Q: The target is a DUF2188 domain-containing protein from Sebaldella: MGINQHVILEDEEWQVKGDGNMQATKVFDSQEEAVSYAKEISTYEKSKLIIHDEDGEICKKYDYMKEPQ

The starting antibody Fv, numbered sequentially along each chain, is: VH: QVQLQQSGPEDVKPGASVKISCKASGYSSERSIRNINWVKQSPGKGLEWLAHIRRRGETAYNPSLKSRATLTVDKSSSTVYLELRSLTSEDSSVYYCARMLRTLSRRSLDYWGQGTTVTVSS VL: DIVMTQTPSSLPVSLGDQASISCRSSQSLQRGSGNNFLEWYLQKPGQSPKLLIYKASNRDSGVPDRFSGSGSGTDFTLKISRVEAEDLGIYYCFQSYTLPLTFGAGTKLELK

Here is the predicted structure of the unmutated complex.
Amino acid sequence: MGINQHVILEDEEWQVKGDGNMQATKVFDSQEEAVSYAKEISTYEKSKLIIHDEDGEICKKYDYMKEPQ
Amino acid sequence: QVQLQQSGPEDVKPGASVKISCKASGYSSERSIRNINWVKQSPGKGLEWLAHIRRRGETAYNPSLKSRATLTVDKSSSTVYLELRSLTSEDSSVYYCARMLRTLSRRSLDYWGQGTTVTVSS
Amino acid sequence: DIVMTQTPSSLPVSLGDQASISCRSSQSLQRGSGNNFLEWYLQKPGQSPKLLIYKASNRDSGVPDRFSGSGSGTDFTLKISRVEAEDLGIYYCFQSYTLPLTFGAGTKLELK
Repeated sequence: MGINQHVILEDEEWQVKGDGNMQATKVFDSQEEAVSYAKEISTYEKSKLIIHDEDGEICKKYDYMKEPQ
Repeated sequence: QVQLQQSGPEDVKPGASVKISCKASGYSSERSIRNINWVKQSPGKGLEWLAHIRRRGETAYNPSLKSRATLTVDKSSSTVYLELRSLTSEDSSVYYCARMLRTLSRRSLDYWGQGTTVTVSS
Repeated sequence: DIVMTQTPSSLPVSLGDQASISCRSSQSLQRGSGNNFLEWYLQKPGQSPKLLIYKASNRDSGVPDRFSGSGSGTDFTLKISRVEAEDLGIYYCFQSYTLPLTFGAGTKLELK
């Protein structure tokens, strides 16, 4: 089981962070770009993807733990 | 740490324009200008939020400005500018810039400039 | 626009008194997470405003624990357990919930 991924807006950047990590794996200018990147990670890692809006509220979750390869 | 240094006082006539600067300095100066907000304080009155400019240049203005204001940024000098046009005596105020810290855990104006006094008189 | 109503407008105190300031918003400042986007600022004479409390109840770094914020939704309170001379000035509540951002009219904490 891989580490769950978050897409968040922090410090005016859209960041992809794994659960428990202090640093972003990668930063992007838009939420859409960050989500595309994070989907690839969560699909490969068979983990959850948690997407936050500009206010930090969770707006969407995907669960890739059961995705067929 | 983070310091926001504003330009000096302005004495102007009605109908004129003024351009006030807000310069971030120190280690994190680039990060400090990513979300700069302007706040007006008239003599004997409270605080009024005026506008912000965000990292990618996105701006929002209080409708009370009636489209008389423009925010710009010079990233090379870590400086944000507020231009106010068509000034009247009601624009005589102290103008503050302040950084909005925005994280999952916070949303607050955590560092403020020293203020710039604008006096509009005939 | 969200209207922020502070009471009282002036609060005369003696040093060592408890002080309590109320702030009401015309709309809820609470998001689905339960967070309340309400801040408190103090402006001492001749100075810029300074952040005291964020998200209704969290003290900013370096703010003494005699300051406490509470409340949710539309009703918020700032309390000072023992007023000191350095606490005098004007207190403002502020909503960071939606644009345009708005302040309360202020509460002047002053000596009797």

A: All structures and mutation effects here are computed predictions, not measurements.

Q: Light Gly32 in CDR-L1 only grazes target Glu57. Does Gly32→Ala improve predicted binding?

A: No, it is predicted to make binding worse, and the parent stays. The candidate has no reliable pose, so contacts cannot explain why. The loop may need glycine's small size or backbone freedom.

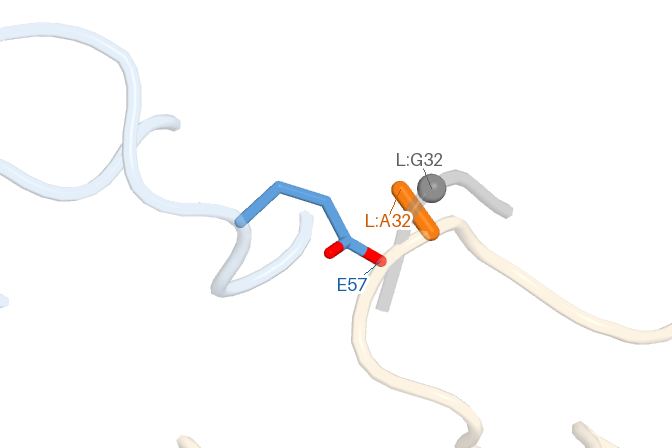
Light Gly32→Ala near target Glu57, with the old side chain gray, the new one orange and the target blue. Dashes in these pictures mark polar contacts in a single prediction; the text follows the consensus of the predictions, so the two can differ.

Q: Heavy Leu104 in CDR-H3 rests against target Ile8 and Gly56, its backbone hydrogen-bonded to Glu10. Light Asn35 in CDR-L1 has no steady contact. How does heavy Leu104→Tyr with light Asn35→Arg look?

A: Promising: predicted binding improves, and this becomes the parent. Tyr104 keeps leucine's contacts. Arg35 hydrogen-bonds to the backbone of target Asp55, lies against Gly56 and forms a salt bridge with Glu57. A positive charge plausibly suits that acidic loop, though this candidate cannot separate the two mutations.

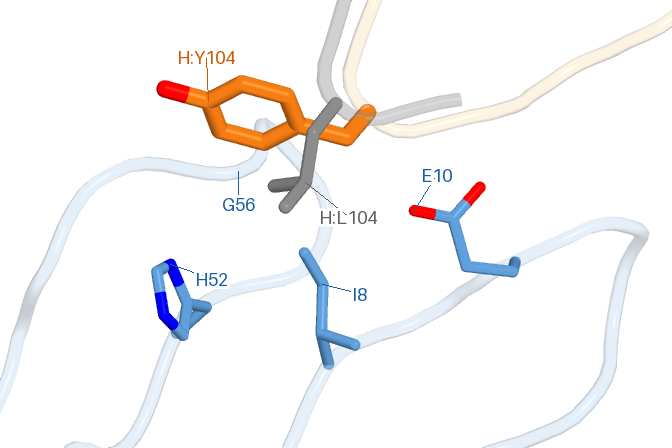
Heavy Leu104→Tyr with target Ile8, Glu10, His52 and Gly56.

Q: Heavy Arg106 in CDR-H3 makes no lasting contact with the target. Does Arg106→Ile undermine what the parent does well?

A: Yes, predicted binding falls sharply, and the mutation is dropped. No dependable pose emerges, and there is no lost contact to blame. Arg106 might support the loop's shape or attract the acidic target from a distance.

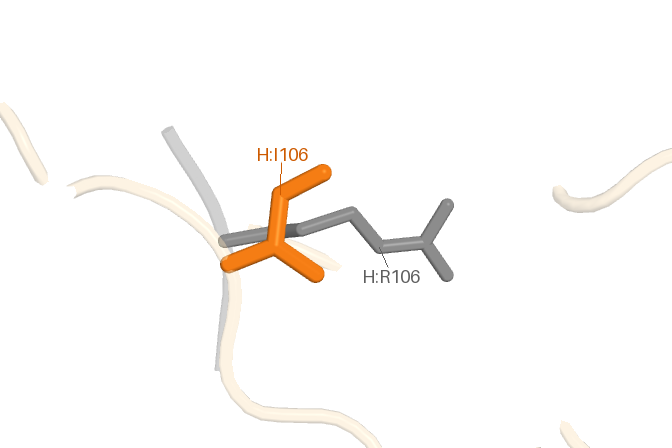
Heavy Arg106→Ile, with no target residue close enough to draw.

Q: Heavy Tyr104 sits against target Ile8 and Gly56, with a backbone hydrogen bond to Glu10. Does Tyr104→Trp improve modelled binding?

A: No, it is predicted to be far worse, with no trustworthy pose, so tyrosine stays. Leucine and tyrosine both fit here, which suggests that tryptophan's broader double ring is too bulky for the space.

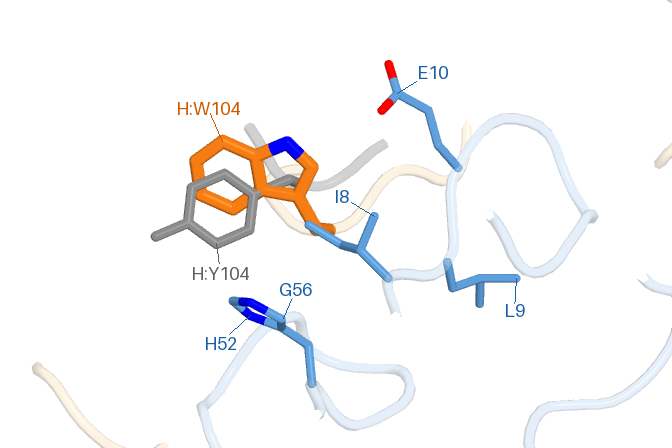
Heavy Tyr104→Trp with target Ile8, Leu9, Glu10, His52 and Gly56.

Q: Heavy Arg31 in CDR-H1 forms salt bridges with target Asp11 and Glu13, while light Arg31 in CDR-L1 leans on target Asp55 and pairs with its charge. How does Arg31→His in both chains look?

A: Very poor; expected binding deteriorates greatly, and the parent stands. The candidate cannot be placed with confidence. Histidine is shorter and mostly uncharged at neutral pH, so it probably cannot sustain those salt bridges. Either mutation, or both, could be responsible.

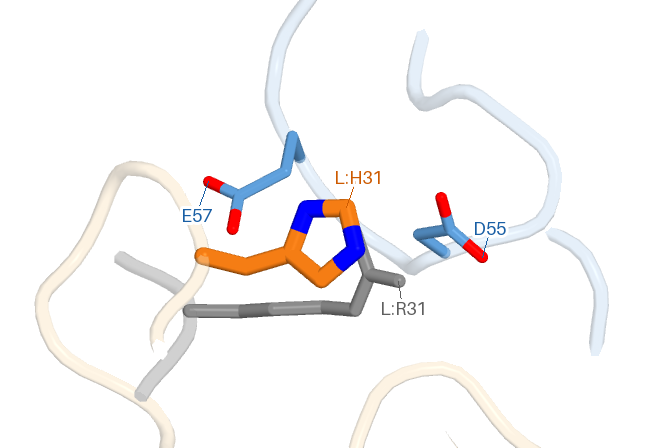
Light Arg31→His with target Asp55 and Glu57.

Q: Heavy Arg102 in CDR-H3 makes a backbone-to-backbone hydrogen bond with target Asp11, bonds to the backbone of Glu54, and forms salt bridges with Glu54 and Asp55. Does Arg102→Tyr undermine the parent?

A: Yes, severely, according to the prediction, so arginine is kept. The pose becomes uncertain. Tyrosine could in principle retain the bond made by the backbone, so the likelier problem is a rigid, neutral ring where the acidic loop favors a flexible, positive side chain.

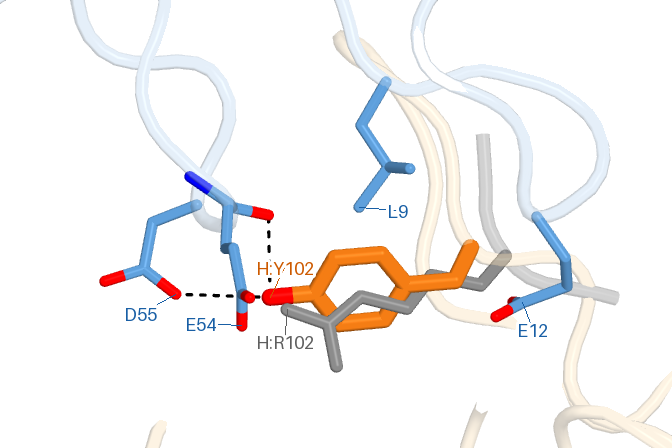
Heavy Arg102→Tyr with target Leu9, Glu12, Glu54 and Asp55.

Q: Heavy Arg34 in CDR-H1 forms salt bridges with target Asp11 and Glu13, bonds to the Asp11 backbone and lies along Glu12 and Glu13. Heavy Arg107 in CDR-H3 pairs with target Asp55. Do Arg34→Ser and Arg107→Gly together improve predicted binding?

A: No, they make it much worse in the prediction, and neither is kept. No convincing pose remains. Removing charge and reach opposite both acidic stretches probably costs too much, and glycine may also loosen CDR-H3. Each mutation's share is unknown.

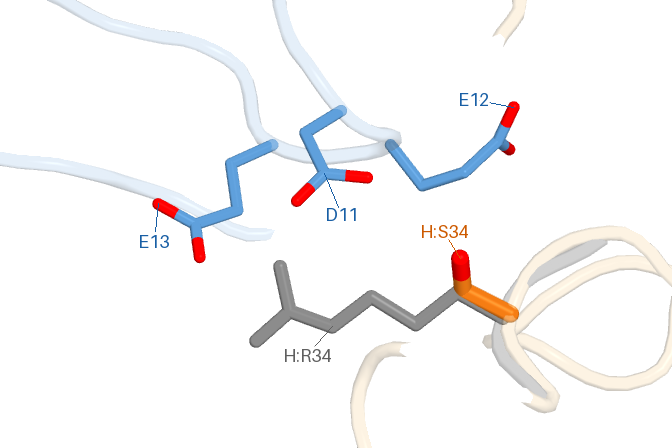
Heavy Arg34→Ser, laid onto the parent's pose, with target Asp11, Glu12 and Glu13.

Q: Light Tyr97 in CDR-L3 has no consistent target contact. How does Tyr97→Leu look for binding?

A: Promising: computed binding improves, making this the new parent. Leu97 only brushes target Asp55, but light Arg31 gains a salt bridge with target Asp53. The benefit may be indirect, with the smaller side chain letting CDR-L1 settle against the acidic loop.

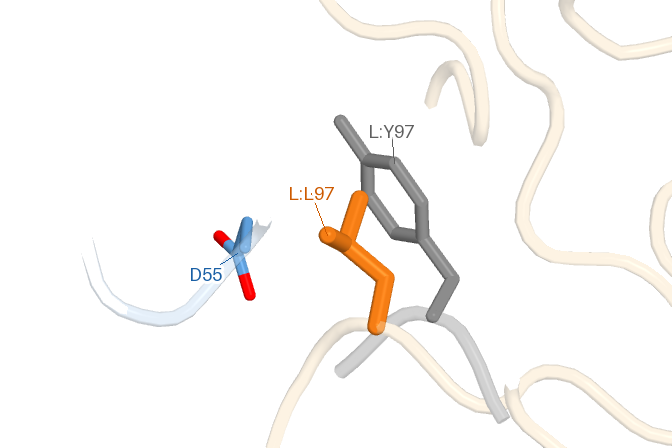
Light Tyr97→Leu near target Asp55.

Q: Light Arg35 now hydrogen-bonds to the backbones of target Asp55 and Gly56, rests on Gly56 and forms a salt bridge with Glu57. Does reverting it, Arg35→Asn, undermine the parent?

A: Yes, predicted binding weakens, so arginine stays. Asn35 manages only a hydrogen bond to Glu57. Heavy Tyr104 loses its hold on target Glu10 and Gly56, and light Gly32 loses its backbone bond to Glu57. New packing, heavy Thr103 on target Glu10 and light Phe37 on Asp55, does not compensate. This isolates Arg35 as useful, probably for its length and charge.

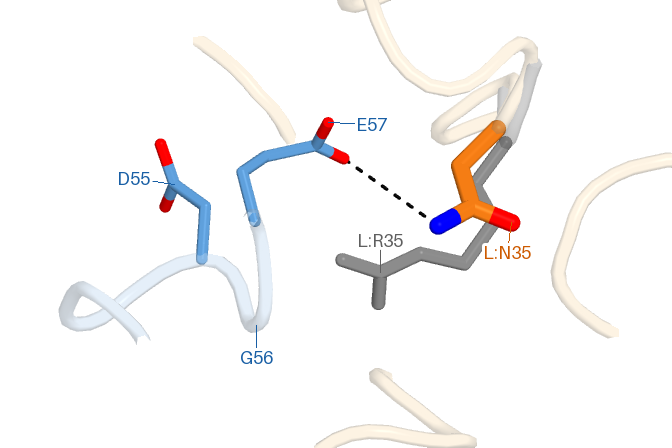
Light Arg35→Asn with target Asp55, Gly56 and Glu57.

Q: Heavy Arg55 in CDR-H2 lies against target Glu12, bonds to its backbone and forms a salt bridge with Asp29. Heavy Tyr104 still meets target Ile8, Glu10 and Gly56. Do Arg55→Lys and Tyr104→Phe improve predicted binding?

A: No, the pair comes out roughly neutral, and the parent is retained. Lys55 stays against Glu12 but pairs with target Glu13, which heavy Arg31 releases. Phe104 keeps tyrosine's contacts, and light Phe37 meets target Asp55. The tyrosine hydroxyl seems dispensable and lysine seems an adequate charge, although opposing effects could be cancelling.

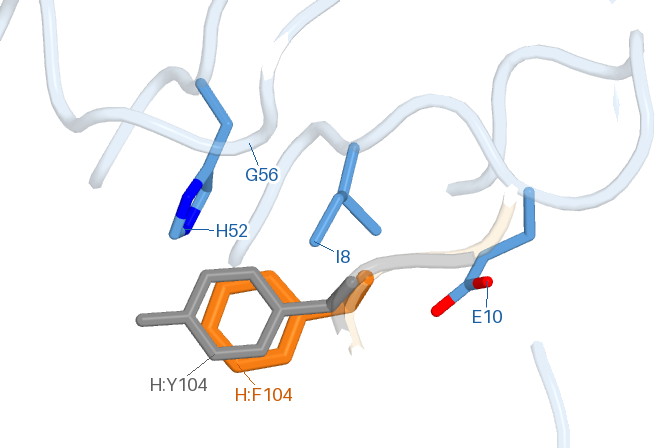
Heavy Tyr104→Phe with target Ile8, Glu10, His52 and Gly56.

Q: Heavy Arg54 in CDR-H2 forms salt bridges with target Glu12 and Glu54. Heavy Arg102 also pairs with Glu54, and bonds to the backbones of target Asp11 and Glu54. How do Arg54→Met and Arg102→Ile look?

A: Very poor; modelled binding drops steeply, and both are discarded. There is no reliable pose to inspect. Each arginine spans the target's two acidic stretches, and hydrophobic replacements probably leave those carboxylates without partners. The loss cannot be pinned on either alone.

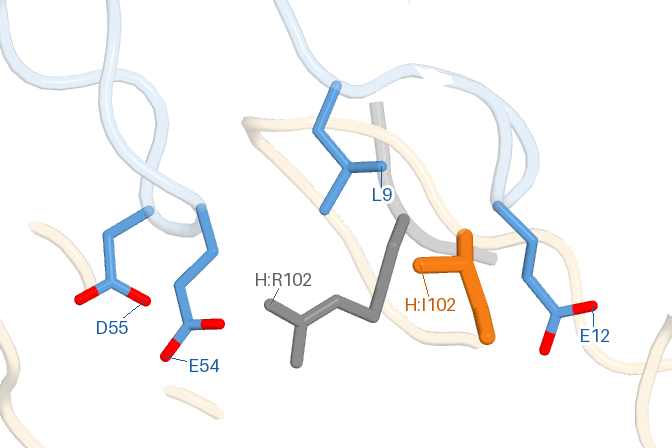
Heavy Arg102→Ile with target Leu9, Glu12, Glu54 and Asp55.

Q: Heavy Asn35 in CDR-H1 touches and hydrogen-bonds to target Glu12, and heavy Arg55 engages Glu12 and Asp29. Do heavy Asn35→Asp and Arg55→Lys undermine the parent?

A: Yes, the predicted loss is large, and the parent stands. The candidate finds no settled pose. Lys55 was tolerated alongside Phe104, so suspicion falls on Asp35, which puts a negative charge beside Glu12 and removes a hydrogen-bond donor. That is an inference, since Asp35 is not tested alone.

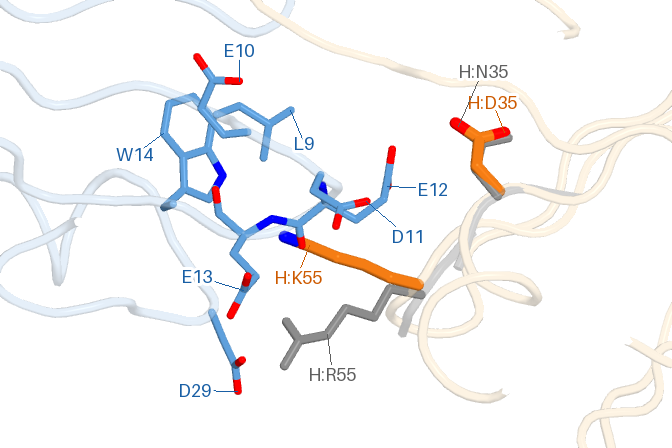
Heavy Asn35→Asp and Arg55→Lys, laid onto the parent's pose, with target Leu9 through Trp14 and Asp29.

Q: Heavy Arg106 still has no steady contact. With light Leu97 now in the parent, does Arg106→Ile improve predicted binding?

A: No, the prediction is again far worse, and arginine stays. The pose is unreliable and the contacts still offer no explanation, but the repeat suggests that a residue can matter without touching the target.

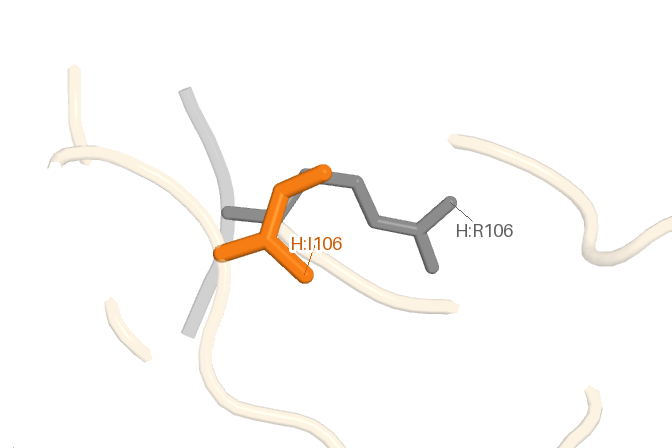
Heavy Arg106→Ile, with no target residue near enough to show.

Q: Heavy Arg31 has its salt bridges to target Asp11 and Glu13. How does heavy Arg31→Ser look on its own?

A: Poor; predicted binding deteriorates, and the parent is unchanged. Ser31 scarcely reaches Asp11, and new packing of light Phe37 against target Asp55 does not make up for it. Short, neutral serine apparently cannot replace the charge pairing.

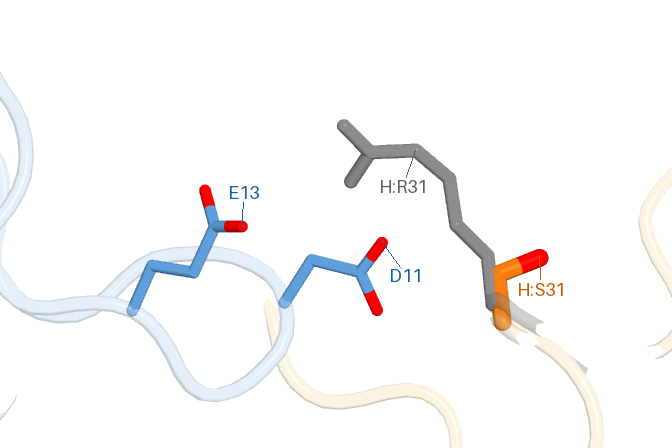
Heavy Arg31→Ser with target Asp11 and Glu13.

Q: Heavy Arg56 in CDR-H2 rests on target Asp29 and forms a salt bridge with it. Heavy Tyr104 lies against target Ile8 and Gly56 and bonds to Glu10. Do Arg56→Gly and Tyr104→Lys undermine the parent?

A: Yes, binding is expected to weaken, so neither carries forward. Gly56 has no steady contact, and Lys104 keeps only the backbone bond to Glu10. Light Gly32 also loses its bond to target Glu57, and light Arg35 its packing on target Gly56. Net charge is unchanged, so lost packing at either mutated site is a plausible cause.

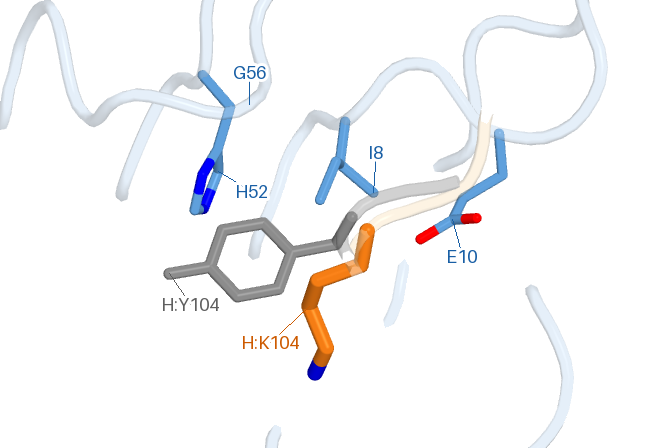
Heavy Tyr104→Lys with target Ile8, Glu10, His52 and Gly56.

Q: Heavy Arg56 thus still packs and pairs with target Asp29. Does Arg56→Leu improve predicted binding?

A: Yes, the prediction improves, and this becomes the parent. Leu56 stays against Asp29 without the salt bridge. Heavy Arg54 gains packing on target Glu12, while heavy Arg31 loses its bridge to Glu13. Position 56 may need bulk more than charge, which would also fit the glycine result.

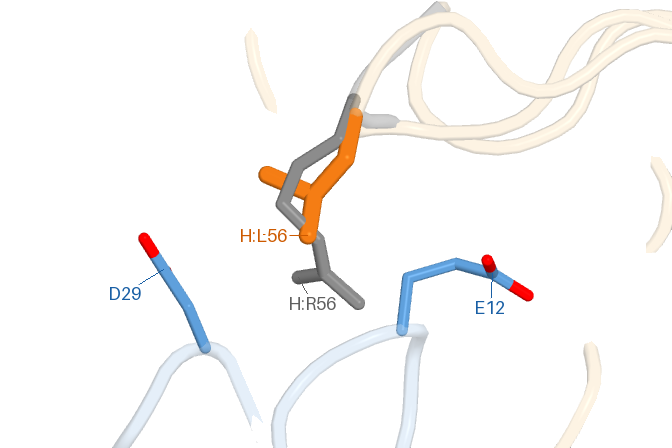
Heavy Arg56→Leu with target Glu12 and Asp29.

Q: Which design comes out best overall?

A: The one carrying heavy Arg56→Leu and Leu104→Tyr with light Asn35→Arg and Tyr97→Leu. It is predicted to bind far better than the start, with moderate confidence in the modelled interface. Its sequence is: VH: QVQLQQSGPEDVKPGASVKISCKASGYSSERSIRNINWVKQSPGKGLEWLAHIRRLGETAYNPSLKSRATLTVDKSSSTVYLELRSLTSEDSSVYYCARMLRTYSRRSLDYWGQGTTVTVSS VL: DIVMTQTPSSLPVSLGDQASISCRSSQSLQRGSGRNFLEWYLQKPGQSPKLLIYKASNRDSGVPDRFSGSGSGTDFTLKISRVEAEDLGIYYCFQSLTLPLTFGAGTKLELK

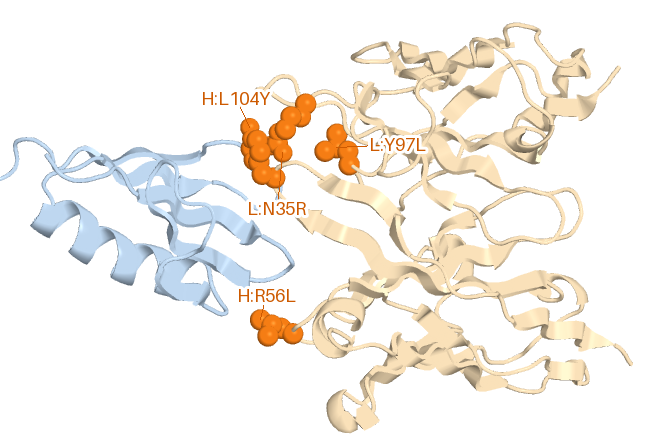
The whole final complex, with the target pale blue, the binder pale orange and the side chains that differ from the start as orange spheres.

Q: What does this target want from a binder?

A: The predictions favor long, positive side chains facing two acidic stretches, target Glu10 to Glu13 and Asp53 to Glu57. Heavy Arg31, Arg34 and Arg55 meet the first, alongside neutral, hydrogen-bonding heavy Asn35, and lysine may serve at heavy 55. Heavy Arg107 and light Arg31 and Arg35 meet the second, where light Gly32 and Ser33 hydrogen-bond to Glu57. Heavy Arg54 and Arg102 span both. Single mutations support heavy Arg31, heavy Arg102 and light Arg35 most directly, as well as heavy Arg106, despite its lack of steady contact.

Elsewhere they favor uncharged side chains: tyrosine, or probably phenylalanine, at heavy 104 against target Ile8 and Gly56, leucine at heavy 56 against target Asp29, and leucine at light 97. They argue against tryptophan at heavy 104, alanine at light 32 and stripping out the arginines named above. Less certainly, because these come only in pairs, they also disfavor aspartate at heavy 35, glycine at heavy 56 and lysine at heavy 104.